Student: The target is the bacterial ribonuclease VapC: MGLMLNTNVFIHSERSKSQIDFSPWEEYGDVYISAVTVSELLVGVHYADNESRRARRSAFVESILSKVPVLDFNTEVARVHAGLFASLSRQGMMIGAHDLIISATALVHNCAVLTENKNEFERVPGLETILFIKT

The starting minibinder is: GKYNGDPELLRRSRKLIEDPNVTPEERDIVMKFYFDVLFGYDPSEEKEVEALYQKWLEIKKKYGQ

Predicted starting complex, target first:
């Protein structure tokens, strides 16, 4: 089983300049991020107002990509995503677009999602959601 | 930075970014502030980010977020 970080947990982890302590979640195995999380971070690089800000953000994102495996949005993930979209939409339980992609990716790869906010992820059937509390 | 990593600012910013009624200009402001909070910013950038925050506050009030 793997552990997928959503965007803000991952950023918090990397800013500490030391490796995040995953001891409480060792049973989940390896750590991953979704390709959509990579996209969100790279959007932030492009939104930088000046070269210094852009360079710092770019260096940070590239450091992440060198350390953490990325799980792609492929056809298998797309099939799961479409089923979730239809089901949640019909129930009036829709979650954010990127969170739904992250959820589908996590389901395909048998990952739990580590997040600061469980509320939306808990709506996804079969998805294990773990609350990250900053200490 | 004063606002670095604040989860409530991040959450509310995402709501505004997704709101179809927010104008492209307003969305650009919210996106810039969102990423300064997400990635963090240097003390030398504090005045600039505070100005973004004030604009962000007006947008939040306008859309009831």
């Amino acid at each position: 089983m793997g552990l997928m970080l959503n965007t803000n947990v991952f950023i918090h982890s990397e800013r500490s300049k030391s490796q995040i302590d995953f001891s409480p979640w060792e049973e989940y195995g390896d750590v991953y991020i979704s390709a959509v999380t990579v996209s969100e971070l790279l959007v932030g690089v492009h939104y930088a107002d000046n070269e210094s800000r852009r360079a710092r953000r770019s260096a940070f994102v590239e450091s992440i990509l060198s350390k953490v495996p990325v799980l792609d949005f492929n056809t298998e993930v797309a099939r799961v995503h479409a089923g979730l979209f239809a089901s949640l939409s019909r129930q009036g339980m829709m979650i954010g677009a990127h969170d739904l992609i992250i959820s589908a990716t996590a389901l395909v790869h048998n990952c739990a999602v580590l997040t600061e906010n469980k509320n939306e992820f808990e709506r996804v059937p079969g998805l294990e959601t773990i609350l990250f509390i900053k200490t | 930075g004063k606002y670095n990593g604040d989860p409530e600012l991040l959450r509310r910013s995402r709501k505004l970014i997704e709101d179809p009624n927010v104008t492209p200009e307003e969305r650009d402001i919210v996106m810039k502030f969102y990423f300064d909070v997400l990635f963090g910013y240097d003390p030398s950038e504090e005045k600039e980010v505070e100005a973004l925050y004030q604009k962000w506050l007006e947008i939040k009030k306008k859309y009831g977020q």

Tutor: Every structure and effect here is computed rather than measured, by comparing predicted interfaces.

Student: What does P7->F + K32->L do?

Tutor: It is computed to be favorable and becomes the running best. In binder helix 1, P7 only grazes target E116, whereas phenylalanine rests against N8, V9, H12, E116, F132 and K134. In helix 2, L32 keeps lysine's contact with target Y47 and adds D49. The ring plausibly buries more surface, though either mutation could contribute.

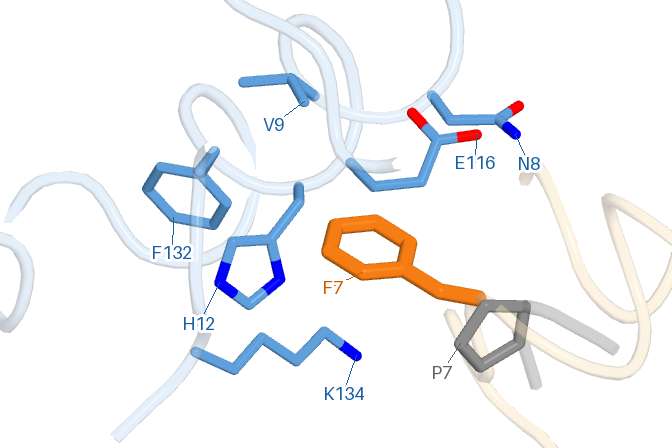
P7->F with target N8, V9, H12, E116, F132 and K134; old side chains are gray, new ones orange and target residues blue. In every panel, a dashed line is a polar contact in that particular model; the discussion ignores those that don't recur across predictions.

Student: Building on that, what about F35->N + E48->R?

Tutor: That pair is computed to be unfavorable. Binder F35, in helix 2, covers target V43, G44 and Y47, while the smaller, polar asparagine reaches only G44. In helix 3, R48 turns a salt bridge with target R53 into a meeting of like charges. Both could hurt.

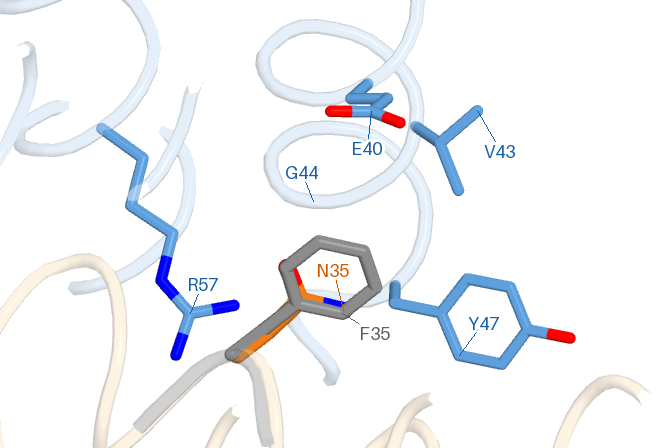
F35->N with target E40, V43, G44, Y47 and R57.

Student: And N4->D + F39->W?

Tutor: The computed effect is strongly unfavorable. Binder loop residue D4 gains a salt bridge with target R15. In helix 2, W39 keeps phenylalanine's contacts with target L41, R57, F60 and V61 but trades G44 for I11, and binder D42 loses its bridge to target R56. The larger ring may fit poorly.

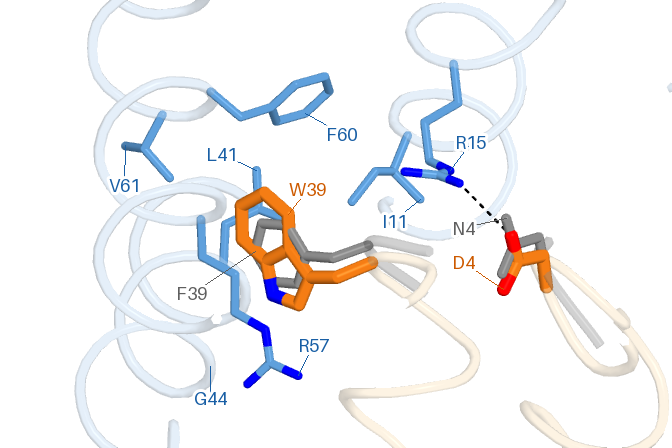
F39->W and N4->D with target I11, R15, L41, G44, R57, F60 and V61.

Student: How does F35->N + F39->W fare?

Tutor: It too is computed to be strongly unfavorable. Binder N35 again gives up target V43 and Y47, and W39 again leaves G44. Both designs containing W39 fall far behind, which casts suspicion on it without isolating it.

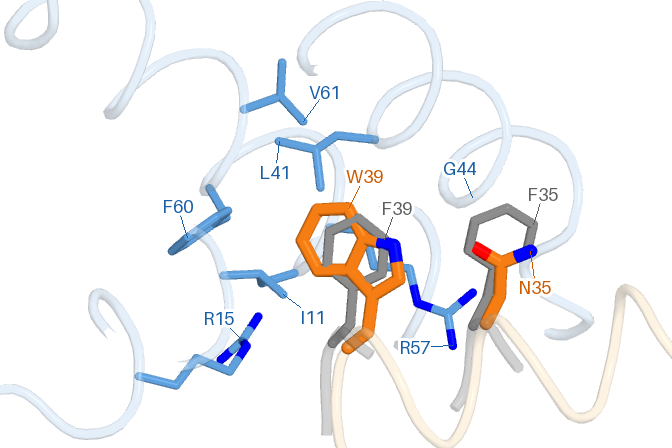
F39->W and F35->N with target I11, R15, L41, G44, R57, F60 and V61.

Student: What happens with F7->T + L10->Y?

Tutor: The prediction is unfavorable. Binder T7 abandons the ring's broad footprint and just brushes target E116. Nearby in helix 1, Y10 meets target N8 as leucine does, so the lost packing at position 7 seems the likelier cause.

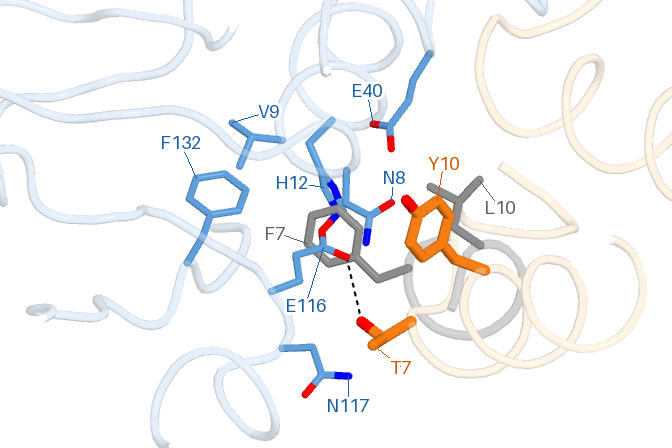
F7->T and L10->Y with target N8, V9, H12, E40, E116, N117 and F132.

Student: What about F7->H + M31->I + V49->W?

Tutor: Together they are computed to be very unfavorable. Histidine, more polar than phenylalanine, only skims target N8 and N117. Binder I31, in helix 2, preserves methionine's contact with target Y47, while W49, in helix 3, loses valine's faint touch on target R53. The added bulk finds no steady partner.

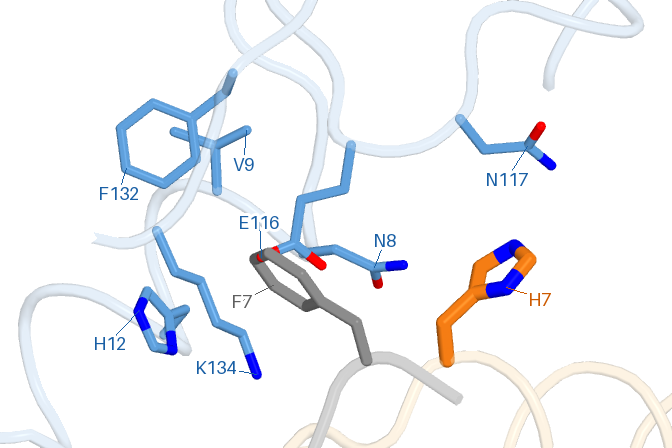
F7->H with target N8, V9, H12, E116, N117, F132 and K134.

Student: And F7->N + F35->S?

Tutor: This design comes out strongly unfavorable. Binder N7 hydrogen-bonds to target E116, and S35 to target R57, but most of the packing from both rings disappears. Hydrogen bonds that merely replace bonds to water probably cannot repay that loss.

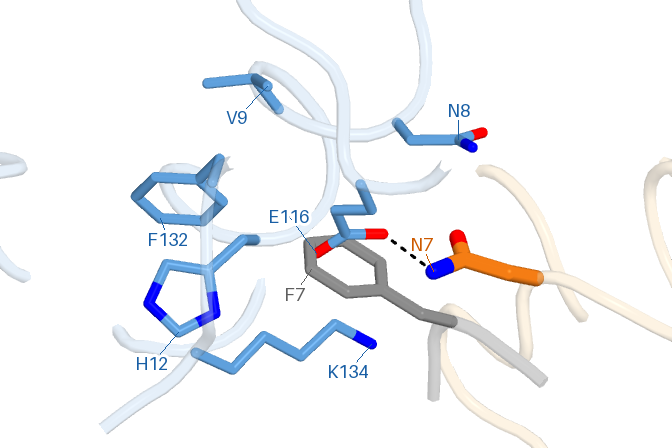
F7->N with target N8, V9, H12, E116, F132 and K134.

Student: How about D6->T + F7->H + M31->H?

Tutor: A large unfavorable change is computed. Binder T6, in the loop, loses aspartate's marginal contact with target K134. H7 hydrogen-bonds to target E116 but leaves the rest of the ring's patch, while H31 stays on target Y47 and adds a hydrogen bond. Again, polar contacts seem a poor exchange for packing.

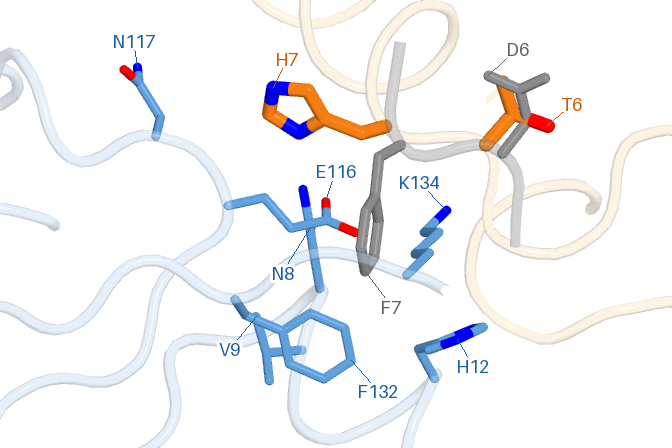
F7->H and D6->T with target N8, V9, H12, E116, N117, F132 and K134.

Student: What does F7->L + L32->R + L38->F give?

Tutor: This combination is computed to be favorable and takes over as the running best. The binder shifts, with L7 leaving the old patch for target I11. R32 gives up target Y47 but forms a salt bridge with D49. In helix 2, F38 extends leucine's contacts with target T7 and I11 to F10 and L41, and its backbone hydrogen-bonds to that of H12. Better hydrophobic filling and charge pairing may both help, and a ring at position 7 appears dispensable in this pose.

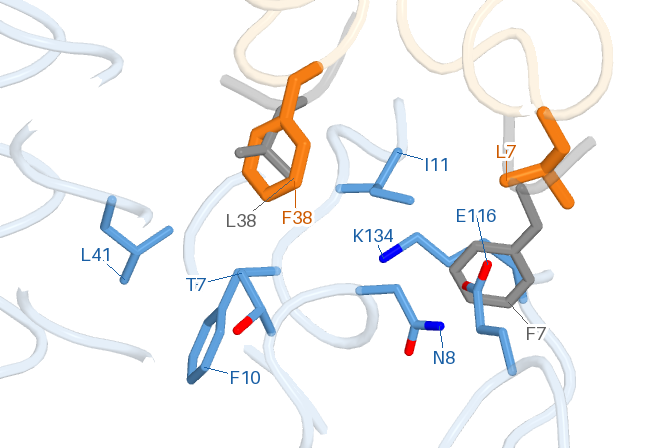
L38->F and F7->L with target T7, N8, F10, I11, L41, E116 and K134.

Student: From there, what about N4->D + F38->K + L52->T?

Tutor: They are computed to be highly unfavorable. Binder K38 hydrogen-bonds to target N8 but loses F10 and L41, and a charge probably suits this greasy patch badly. D4 drops asparagine's packing on target H12 and hydrogen bond to E14, whose negative charge may repel it. In helix 3, T52 loses only a glancing contact with target D49.

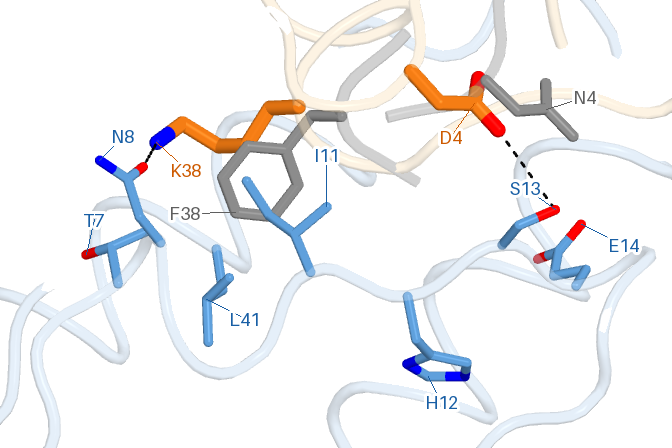
F38->K and N4->D with target T7, N8, I11, H12, S13, E14 and L41.

Student: And G5->E + M31->L + R32->L?

Tutor: The result is strongly unfavorable in the prediction. Binder L32 regains target Y47 but forfeits the salt bridge to D49. L31 still meets target Y47, and E5, like the loop glycine it replaces, hardly engages the target. Since L32 also appears in a favorable design, these contacts don't fully explain so large a drop.

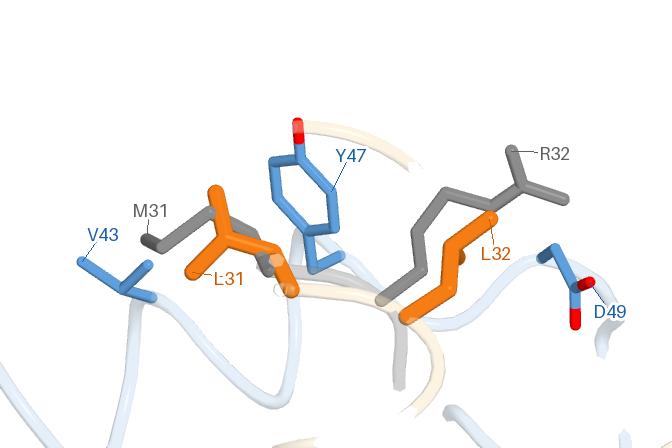
R32->L and M31->L with target V43, Y47 and D49.

Student: What is the effect of N4->T + D42->Y?

Tutor: It is computed to be very unfavorable. Binder T4 lets go of target H12 and E14. In the loop after helix 2, Y42 lies against target R56 but, being neutral, cannot keep aspartate's salt bridge. Both polar links may matter.

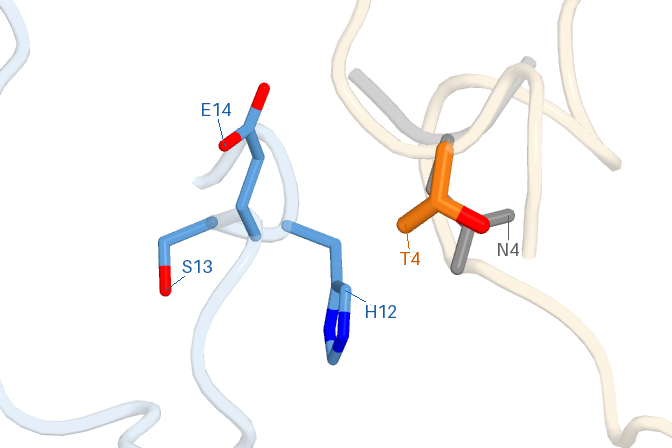
N4->T with target H12, S13 and E14.

Student: How does R32->S + F38->W + L52->N compare?

Tutor: Unfavorably, by the computation. Binder S32 reduces the salt bridge with target D49 to a hydrogen bond, and N52 remains peripheral. W38 keeps phenylalanine's partners, but neighboring F39 loses target L41. Weaker charge pairing or crowding could be responsible.

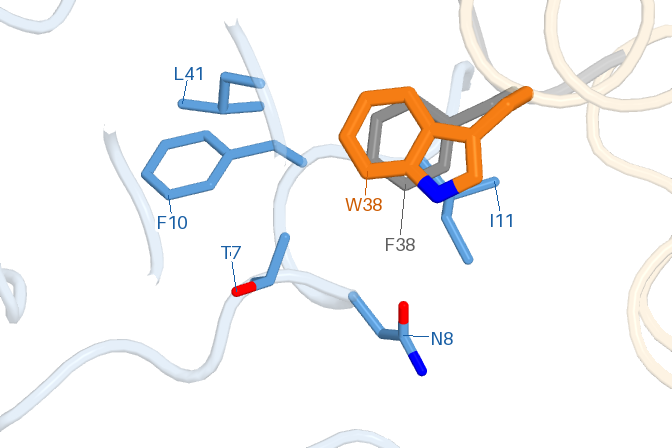
F38->W with target T7, N8, F10, I11 and L41.

Student: And N4->S + L7->Y?

Tutor: These are computed to be roughly neutral, so the running best stays. Binder S4 keeps target H12 but loses the hydrogen bond to E14, while Y7 keeps target I11 and adds packing and a hydrogen bond with E116. The changes may cancel, or both may be minor.

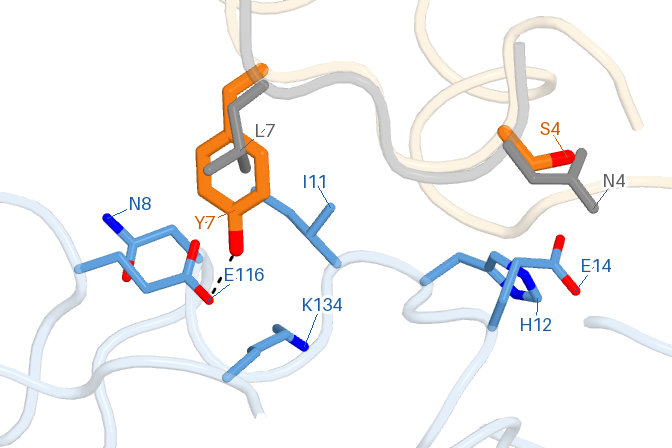
L7->Y and N4->S with target N8, I11, H12, E14, E116 and K134.

Student: What about F35->L + E45->W?

Tutor: The computed outcome is strongly unfavorable, and the binder cannot be placed reliably, so its new contacts are unknown. The mutations remove the ring covering target V43, G44 and Y47, and a helix 3 glutamate that bridges target R53 and R56. Either loss could unsettle the complex.

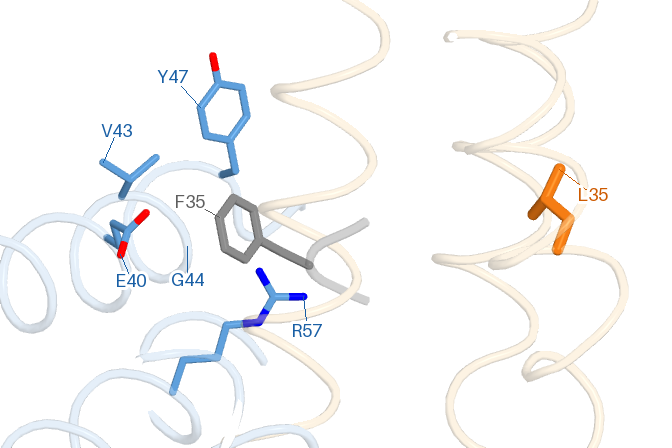
F35->L, laid onto the earlier design's pose, with target E40, V43, G44, Y47 and R57.

Student: And M31->F + F35->R + F39->L?

Tutor: Also computed to be strongly unfavorable, with no trustworthy binding arrangement. Binder position 31 swaps the methionine on target Y47 for a ring, 35 puts a charge where a ring sat, and 39 shrinks the side chain serving target L41, F60 and V61. Losing both central phenylalanines is a plausible cause.

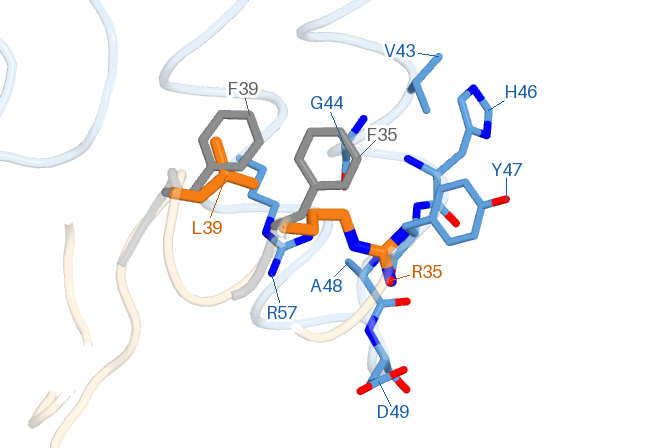
F39->L and F35->R, laid onto the earlier design's pose, with target V43, G44, H46, Y47, A48, D49 and R57.

Student: What does N4->Q + D28->K + V37->T do?

Tutor: It is computed to be unfavorable. Binder Q4 keeps target H12 but loses the bond to E14. In helix 2, K28 loses aspartate's light touch on target Y47, and T37 grazes H12 as valine does. These changes are small, so indirect losses, including binder D42's bridge to target R56, may contribute.

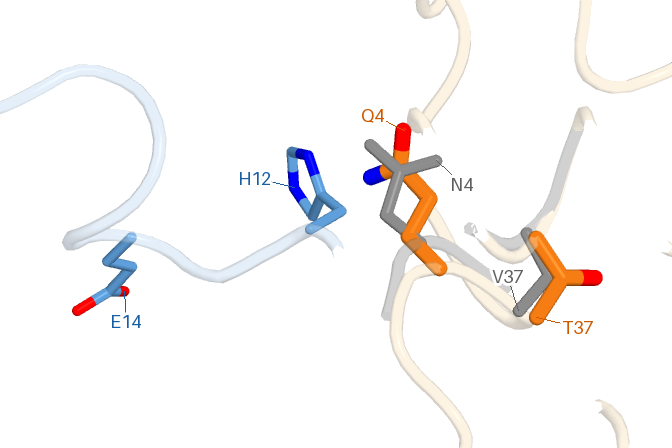
N4->Q and V37->T with target H12 and E14.

Student: How about F35->V + V37->I + L52->V?

Tutor: A strongly unfavorable effect is computed. Binder V35 touches target G44 and R57 but no longer V43 or Y47, while I37 and V52 contribute little contact, like their predecessors. This suggests that position 35 needs a ring's reach as well as hydrophobicity.

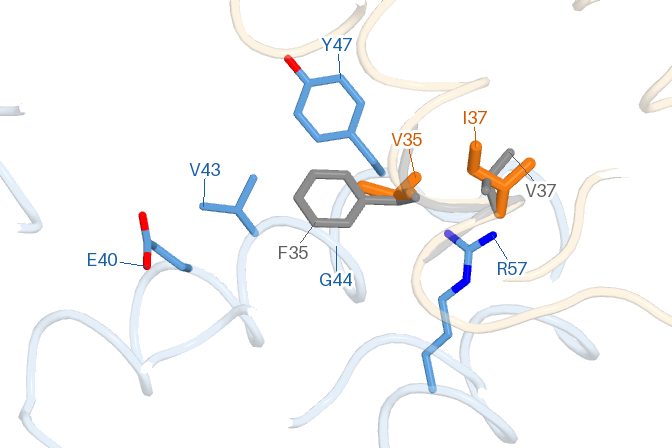
F35->V and V37->I with target E40, V43, G44, Y47 and R57.

Student: And N4->Q + F38->Y + F39->Y?

Tutor: That set is computed to be very unfavorable. Binder Q4 moves its hydrogen bond from target E14 to H12. Y38 keeps the ring's packing and bonds to the backbone of target T7. Y39 bonds to the backbone of target L41 but stops packing against L41 and V61. Burying hydroxyls among nonpolar side chains may cost more than these bonds return.

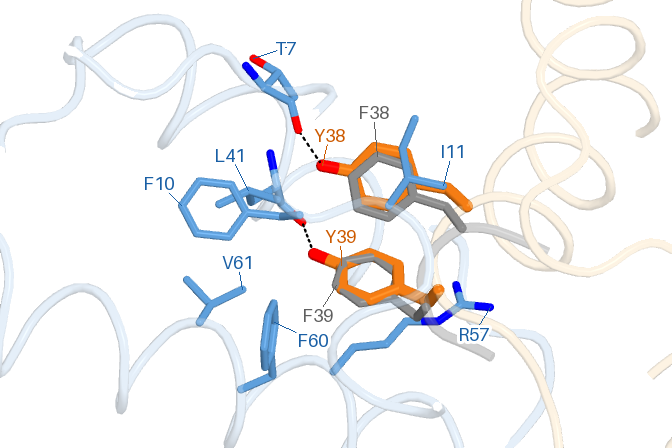
F39->Y and F38->Y with target T7, F10, I11, L41, R57, F60 and V61.

Student: Which design is best overall?

Tutor: The one carrying P7->L + K32->R + L38->F relative to the start. It is computed to be far more favorable than the starting binder, with a confidently predicted interface: GKYNGDLELLRRSRKLIEDPNVTPEERDIVMRFYFDVFFGYDPSEEKEVEALYQKWLEIKKKYGQ

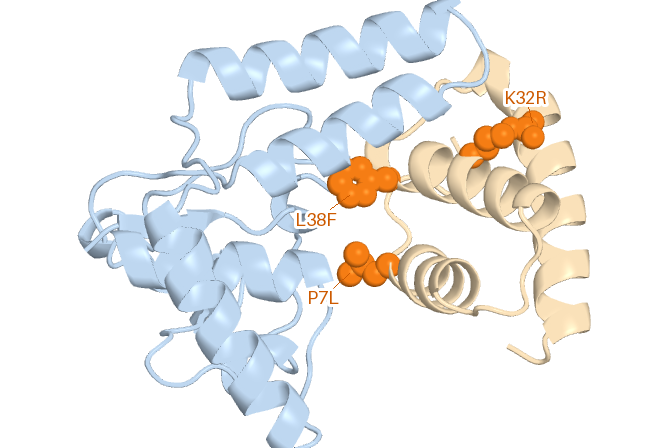
The final complex, with the target pale blue, the binder pale orange and side chains that differ from the start as orange spheres.

Student: So what does this target want from a binder?

Tutor: The predictions favor three phenylalanines on binder helix 2: F35 over target V43, G44 and Y47, F38 against T7, F10, I11 and L41, and F39 against L41, G44, R57, F60 and V61. Beside them, binder M31 covers target Y47, L7 and L10 meet I11, and N4 engages H12 and E14. Position 7 appears to prefer a sizable, largely hydrophobic side chain, with tyrosine tolerated.

Around that core, they favor matched charges: binder R32 facing target D49, and acidic D36, D42, E45 and E48 facing the target's R53, R56 and R57.

Although the mutations always come in combinations, the predictions argue against shrinking, enlarging or adding polarity to the three central rings, placing threonine, asparagine or histidine at position 7, and removing or reversing the charges that form salt bridges.